Scientist: How does a nanobody grip a helical surface where hydrophobic side chains lie among charged ones? That is the problem at this site on a DivIVA domain-containing protein from Arthrobacter.

Target: MVTARPRGTAFARVDRAALGYAPRQVDRFLARVPVEDAAGQGEAGSTPGSTGGSTGGVLASNEVRTTVFDPAKGGYDPQAVDADLDRLEDELARDERDRVIAARGADAWLRELEETVAILHRRLRRGAGKRFRRPAKERTRSYHVGDVDRLCEDVLQYLDHDAPLGVDDVRHAVFREARGADGYEENQVDAFLDRVIGLLKAIA

Starting nanobody: EVQLQASGGGLVQAGGSLRLSCAASRSISDFVTMGWYRQAPGKQRELVASILLGTLITYPDSVKGRFAISRDNAENTVYLQMNSLKPEDTAVYYCNTRDYSGQDFWGQGTQVTVSS

Backbone model:
Amino acid sequence: MVTARPRGTAFARVDRAALGYAPRQVDRFLARVPVEDAAGQGEAGSTPGSTGGSTGGVLASNEVRTTVFDPAKGGYDPQAVDADLDRLEDELARDERDRVIAARGADAWLRELEETVAILHRRLRRGAGKRFRRPAKERTRSYHVGDVDRLCEDVLQYLDHDAPLGVDDVRHAVFREARGADGYEENQVDAFLDRVIGLLKAIA
Amino acid sequence: EVQLQASGGGLVQAGGSLRLSCAASRSISDFVTMGWYRQAPGKQRELVASILLGTLITYPDSVKGRFAISRDNAENTVYLQMNSLKPEDTAVYYCNTRDYSGQDFWGQGTQVTVSS
């Protein structure tokens, strides 16, 4: 039995023996997304209770980026699901931007972005090998310094020289594993890159 | 020290066009934003157009679709193309930049007057 999905969007399944994303989890997550009703033409785009004194029902772009699904044999193709989540994240980020601009004005929003850029730029300017903390414990997993610095240089070139950089360049970045002080502390790097992603989504 | 030289203002009839220029004494790629503000008599200065990081262009609704900001990095110059001008667009127009330390720089302003 297959429950009909709005707009007929369906994900391909991986081979029966291969691991994909658990279909029930993906479907449950995506059911939280309001579906535009072609008969209602955006006028009925609000759901009952989505604004009834609770903002917890509104799906945030960061929540999309951070969601995870359990593996399942024969589940949804992870590449297809991730591509759809990337598109959803981008759409929600634009909606979030539009709401801030409507509430506070474009100038206030621009000043907040400028402050974010200044903070990111200060860290990027620290130079190679010096951008992030090194774990104290010798066995702690850490990110390869060179790989992180290479991405950081790409971000710096974007900020300083208008070199191209897209959200996907950052949110899909992978770093080789290092150990202890041979690498950068994972949590600090991740928090920084989350801020870079947030900036790039706000600009997109 | 950053110097911003704005030019291109003047008198124009409603429905007409003007192009403002703002030349910077340093590379405009060194700034986080470059943009245009305006101030009419008795009103507060308001954003008209901005470019953040060379990619994000912002307009308030009052000018969206009529004004276009652009920049020329080789000339260190930012432009504001103003089309379909209305009398309510009459103001002194200022160019502005903000650098990575958060410091603002302002040009002297150029008068734009739109007659009926």
């Amino acid at each position: 039995m297959v429950t009909a999905r709005p707009r007929g969007t369906a994900f391909a399944r991986v081979d029966r023996a291969a691991l994909g994303y658990a279909p029930r989890q993906v479907d449950r997550f995506l059911a939280r997304v309001p579906v535009e009703d072609a008969a209602g033409q955006g006028e009925a785009g609000s759901t009952p209770g989505s604004t009834g004194g609770s903002t917890g029902g509104v799906l945030a772009s960061n929540e999309v980026r951070t969601t995870v699904f359990d593996p399942a044999k024969g589940g949804y193709d992870p590449q297809a699901v991730d591509a759809d989540l990337d598109r959803l994240e981008d759409e929600l980020a634009r909606d979030e931007r539009d709401r801030v601009i409507a509430a506070r004005g474009a100038d206030a929003w621009l000043r907040e972005l400028e402050e974010t850029v200044a903070i990111l730029h200060r860290r990027l300017r620290r130079g190679a090998g010096k951008r992030f903390r090194r774990p104290a414990k010798e066995r702690t997993r850490s990110y390869h310094v060179g790989d992180v610095d290479r991405l950081c240089e790409d971000v710096l070139q974007y900020l300083d020289h208008d070199a191209p950089l897209g959200v996907d360049d950052v949110r899909h970045a992978v770093f080789r594993e290092a150990r202890g002080a041979d690498g950068y502390e994972e949590n600090q790097v991740d928090a920084f890159l989350d801020r870079v992603i947030g900036l790039l989504k706000a600009i997109a | 020290e950053v110097q911003l030289q704005a030019s291109g203002g003047g008198l124009v009839q409603a429905g007409g066009s003007l192009r403002l220029s703002c030349a910077a004494s340093r590379s405009i790629s060194d700034f986080v934003t470059m943009g245009w503000y305006r101030q009419a008599p008795g009103k507060q200065r308001e954003l008209v157009a901005s470019i953040l990081l060379g990619t994000l262009i912002t307009y308030p609704d009052s000018v969206k679709g009529r004004f276009a900001i652009s920049r020329d990095n080789a000339e260190n110059t930012v432009y504001l193309q103003m089309n379909s001008l209305k009398p309510e667009d009459t103001a002194v127009y200022y160019c502005n930049t903000r650098d990575y330390s958060g410091q603002d720089f302002w040009g002297q302003g150029t008068q734009v007057t739109v007659s009926s």

Colleague: It has to cover nonpolar surface without burying unpaired charges. All structures and binding outcomes here are computed predictions, not measurements. Numbering runs sequentially along each chain, without an antibody scheme.

Scientist: The binder's Asp104, in CDR3, grazes target Arg111. What does Asp104Glu do?

Colleague: Predicted affinity is about unchanged, so Asp104 stays. The longer side chain finds no lasting partner.

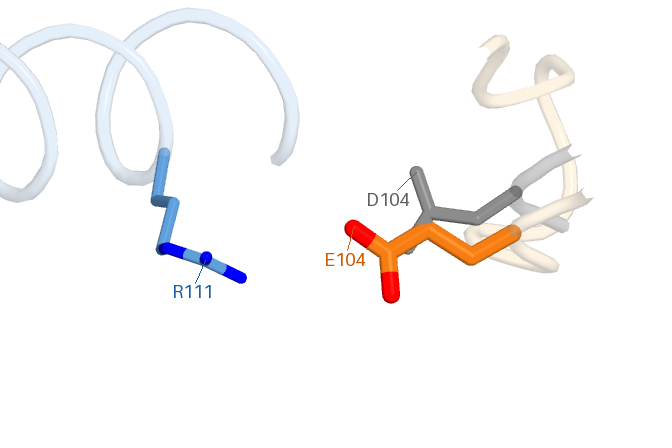
Asp104Glu near target Arg111, with the old side chain gray, the new one orange and target residues blue. Here and below, any dashes link polar atoms that lie close in one sampled model; some don't hold up in repeat predictions, and the text doesn't count them.

Scientist: And Leu52Phe in CDR2? The leucine rests on target Leu110 and Leu113.

Colleague: That mutant ranks higher and becomes the working design. The ring keeps both contacts and adds target Glu114, Val117, Leu199 and Ile203, probably filling this largely hydrophobic patch more completely.

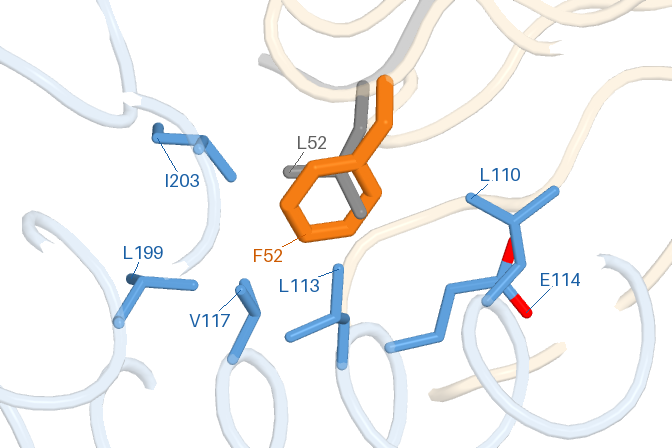
Leu52Phe among target Leu110, Leu113, Val117, Leu199 and Ile203.

Scientist: What about Val32Phe, Phe52Tyr, Thr58Ile and Tyr100Thr together? Phe52 covers that patch, Val32 in CDR1 meets target Val117, and Thr58 in CDR2 brushes target Ala106 and Leu110. Tyr100 in CDR3 lies against target Val117, His121 and Leu159, hydrogen-bonding to that leucine's backbone.

Colleague: Predicted affinity decreases sharply. No reliable bound arrangement emerges, so contacts cannot tell us which substitution is responsible.

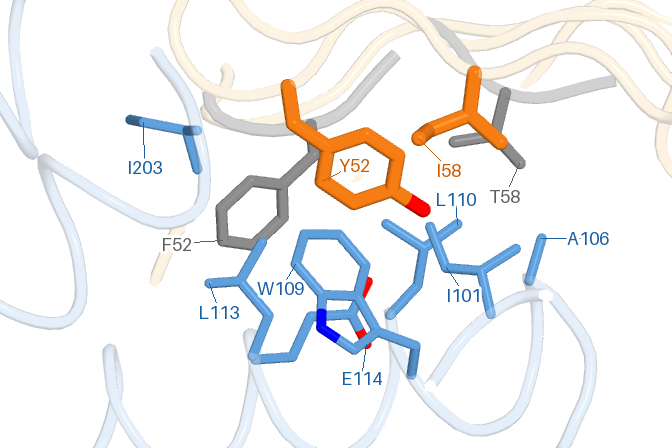
Phe52Tyr and Thr58Ile near target Ala106, Leu110, Leu113 and Ile203.

Scientist: Suppose Tyr100Thr comes with Leu53Val, Thr55Leu and Thr58Val? In CDR2, Leu53 touches target Leu159, and Thr55 skims target Ile203.

Colleague: This ranks far lower. Val53 shifts to target Tyr158 and Ile203, Val58 meets target Leu110, and Leu55 has no stable contact. Thr100 keeps the tyrosine's neighbours but hydrogen-bonds to target His121 instead. Losing the ring may matter, though that is not isolated.

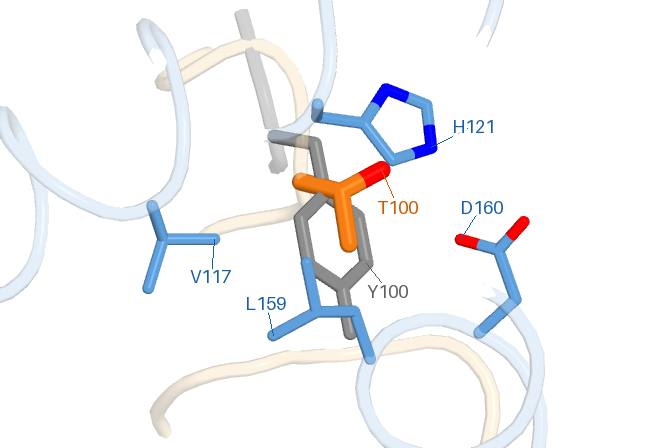
Tyr100Thr beside target Val117, His121 and Leu159.

Scientist: Ser29 in CDR1 lightly touches target Asp160. How does Ser29Thr fare?

Colleague: It ranks about level and is set aside. Threonine only grazes target Asp160 and Asp162, apparently too lightly to matter.

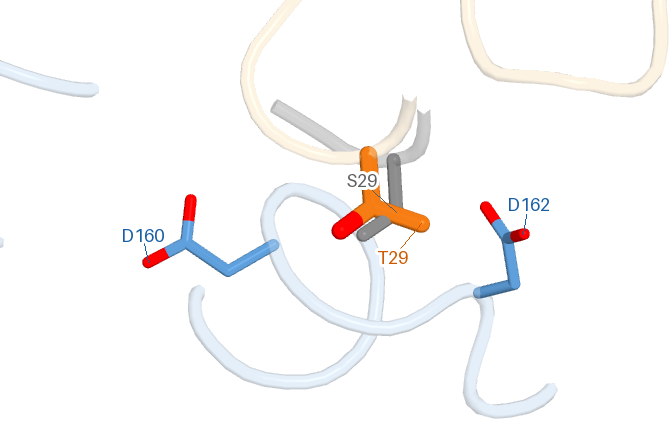
Ser29Thr near target Asp160 and Asp162.

Scientist: And Ser101Asp, at a CDR3 position with no regular target partner?

Colleague: Predicted binding hardly moves, so serine stays. The aspartate finds no partner in this mutant either.

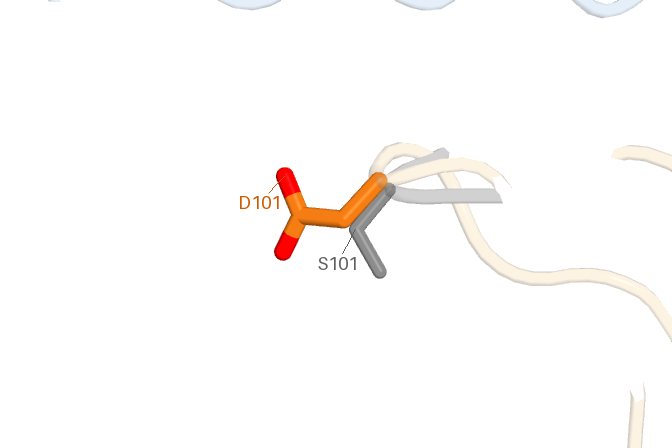
Ser101Asp, with no target residue close enough to draw.

Scientist: Take Ser29Arg, Ser50Asp, Leu56Pro and Tyr100Ala. In CDR2, Ser50 brushes target Leu110, and Leu56 leans on target Ile203.

Colleague: The combination underperforms in silico. Arg29 reaches target His161 and Asp50 presses on target Leu110, but Pro56 loses its contact and Ala100 merely skims target Ala118 and His121. Lost hydrophobic packing is a plausible cause.

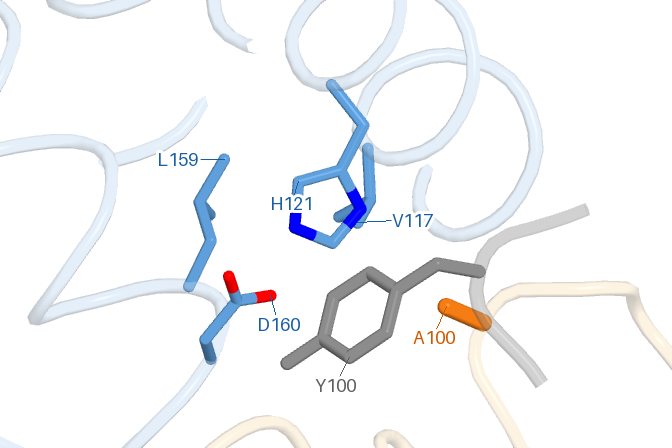
Tyr100Ala beside target Val117, His121 and Leu159.

Scientist: What of Ser29Thr, Thr33Ser and Gly102Leu? Thr33 in CDR1 hydrogen-bonds to target Glu114, while Gly102 in CDR3 makes no persistent contact.

Colleague: They are predicted to strengthen binding, and all three are carried forward. Ser33 keeps the hydrogen bond, and Leu102 settles against target Glu114, Glu115 and Ala118. That added packing seems the likeliest reason, since even glutamate has a nonpolar stem, but Thr33Ser could also contribute.

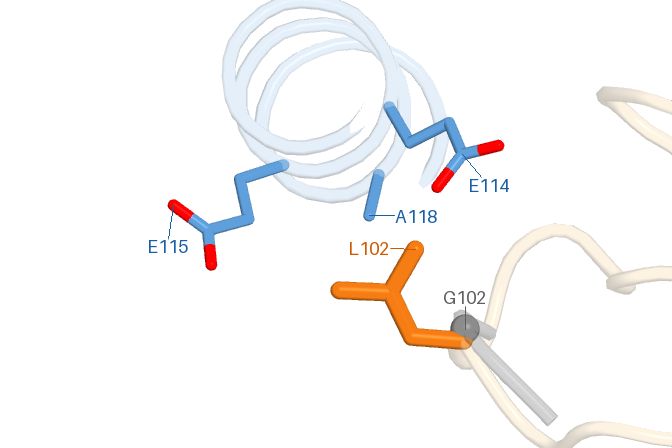
Gly102Leu beside target Glu114, Glu115 and Ala118.

Scientist: Now Met34Val, Ile57Glu, Tyr100Phe and Ser101Asp? Of these binder residues, only Tyr100 steadily engages the target, through its packing and hydrogen bond.

Colleague: Predicted affinity increases, making this the working design. Phe100 keeps the packing without the hydrogen bond, and Asp101 forms a salt bridge with target Arg125. Val34 in CDR1 and Glu57 in CDR2 hold no contacts. The bridge may help, but Ser101Asp alone was neutral earlier, so any benefit presumably depends on its surroundings.

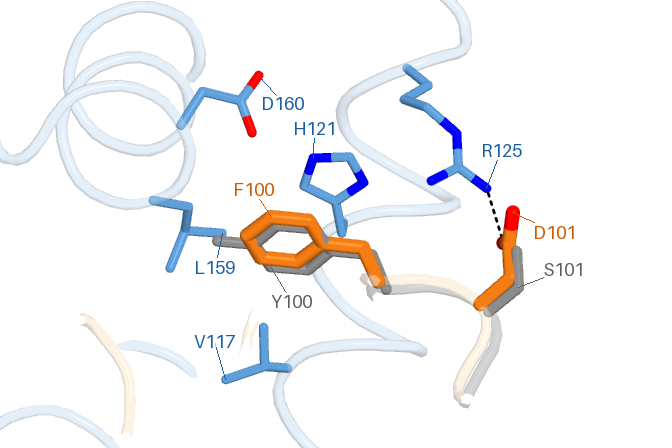
Tyr100Phe and Ser101Asp near target Val117, His121, Arg125 and Leu159.

Scientist: Consider Phe52Val, Tyr59His, Arg98Asp and Leu102Ile. Phe52 and Leu102 pack as before, and Tyr59 in CDR2 grazes target Ala106. Arg98 in CDR3 forms a salt bridge with target Glu114, close to target Arg111.

Colleague: That mutant ranks far lower, with no trustworthy placement on the target. Shrinking the ring and putting an acid near target Glu114 could both hurt, but there are no contacts to confirm it.

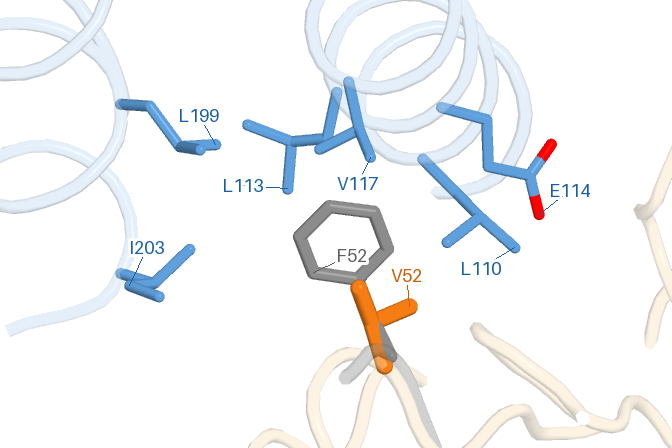
Phe52Val laid onto the earlier design's pose, among target Leu110, Leu113, Val117 and Ile203.

Scientist: How about Phe52Leu, Leu53Pro, Thr58Gly and Phe100Asn? Both rings occupy their patches, Leu53 touches target Leu159, and Thr58 now rests on target Ala106.

Colleague: They are predicted to weaken binding greatly. Leu52 retains only target Leu113 and Glu114. Asn100 hydrogen-bonds to target His121 but leaves Val117 and Leu159, although Pro53 touches both. Gly58 makes little contact, and the binder's Asp101 loses its bridge. Removing both rings probably sacrifices too much packing.

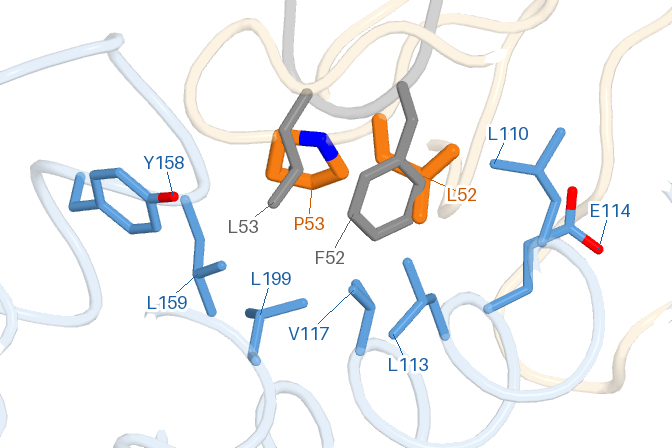
Phe52Leu and Leu53Pro near target Leu113, Glu114, Val117 and Leu159.

Scientist: What does Ser50Arg do, where the serine just reaches target Leu110?

Colleague: The ranking is essentially unchanged, so Ser50 remains. Arginine lies along target Leu110 and pairs with target Glu114. The cost of burying its charge may offset those gains.

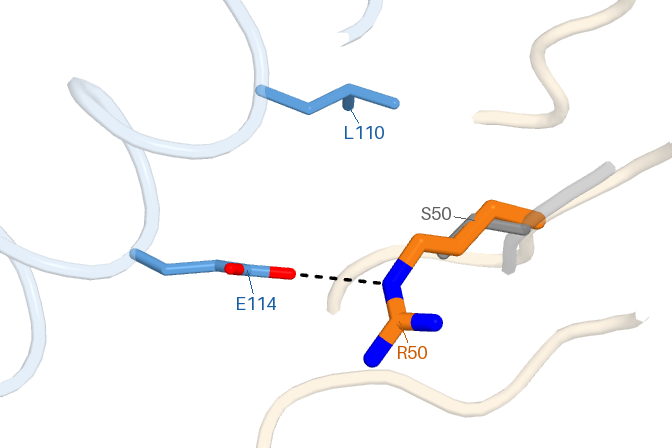
Ser50Arg beside target Leu110 and Glu114.

Scientist: And Phe52Leu, Leu53Ile and Arg98Lys, changing the contacts with the hydrophobic patch, target Leu159 and target Glu114, respectively?

Colleague: The mutant performs comparably in silico and is not adopted. Leu52 loses target Val117 and Leu199, but Ile53 covers target Val117, Tyr158 and Leu159, perhaps compensating. Lys98 preserves the salt bridge.

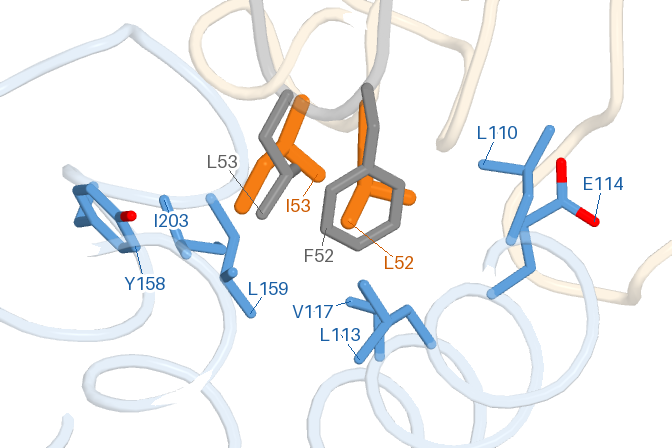
Phe52Leu and Leu53Ile among target Leu110, Leu113, Val117, Tyr158 and Leu159.

Scientist: What happens with Thr55Val, Thr58Ile, Arg98Val and Gln103Arg? The threonines sit by target Ile203 and Ala106, Arg98 pairs with target Glu114, and Gln103 in CDR3 has no steady partner.

Colleague: Predicted affinity stays about level, and the working design stands. Ile58 meets target Ala106 and Leu110, while Val55 and Arg103 make little or no contact. Val98 touches target Glu114 without a bridge, and framework Arg71 loses its bridge to target Asp162. Those pairings seem dispensable, unless added packing masks their loss.

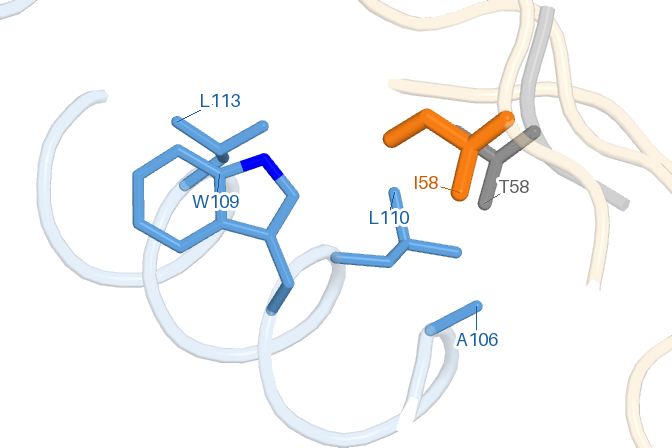
Thr58Ile near target Ala106, Trp109, Leu110 and Leu113.

Scientist: And Phe52Asn alone, replacing the ring on the hydrophobic patch?

Colleague: It ranks lower. Asn52 hydrogen-bonds to target Glu114 but gives up the ring's packing, evidently a poor exchange.

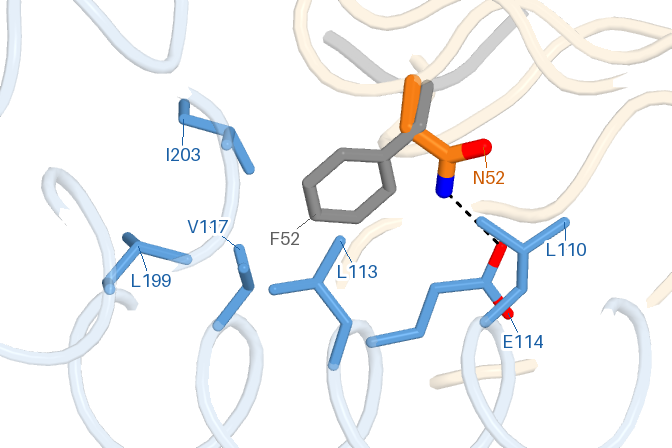
Phe52Asn among target Leu110, Leu113, Glu114, Val117 and Ile203.

Scientist: Which design comes out best overall?

Colleague: The one carrying Ser29Thr, Thr33Ser, Met34Val, Leu52Phe, Ile57Glu, Tyr100Phe, Ser101Asp and Gly102Leu. It ranks far higher than the start, with a confidently predicted interface.

Final nanobody: EVQLQASGGGLVQAGGSLRLSCAASRSITDFVSVGWYRQAPGKQRELVASIFLGTLETYPDSVKGRFAISRDNAENTVYLQMNSLKPEDTAVYYCNTRDFDLQDFWGQGTQVTVSS

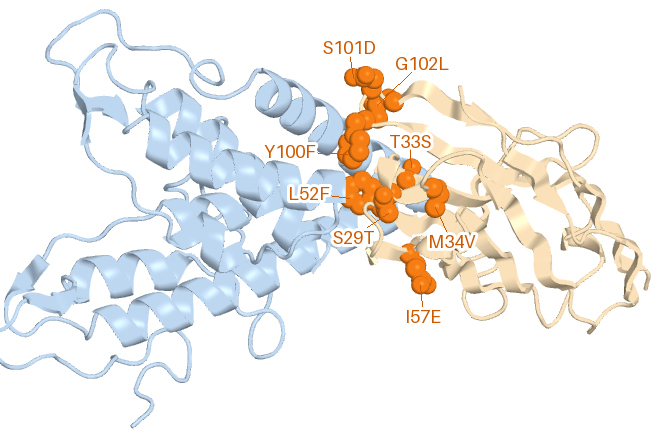
The final complex, target pale blue and binder pale orange, with side chains that differ from the start as orange spheres.

Scientist: So what does this target want from a binder?

Colleague: The predictions favor hydrophobic packing from CDR2 and CDR3. The clearest case is Phe52, spanning target Leu110, Leu113, Val117, Leu199 and Ile203, although leucine keeps pace alongside the binder's Ile53 and Lys98. Combined substitutions also suggest an aromatic ring at binder position 100, against target Val117, His121 and Leu159, and leucine at 102, against target Ala118.

Around these, the favored design pairs Ser33 and Arg98 with target Glu114, and Asp101 with target Arg125, but an extra salt bridge does not guarantee a higher rank. The predictions argue against a small polar residue at binder position 52. Less certainly, because they appear only in combinations, they disfavor valine or tyrosine there, small residues at 100, an acid at 98 and prolines in CDR2.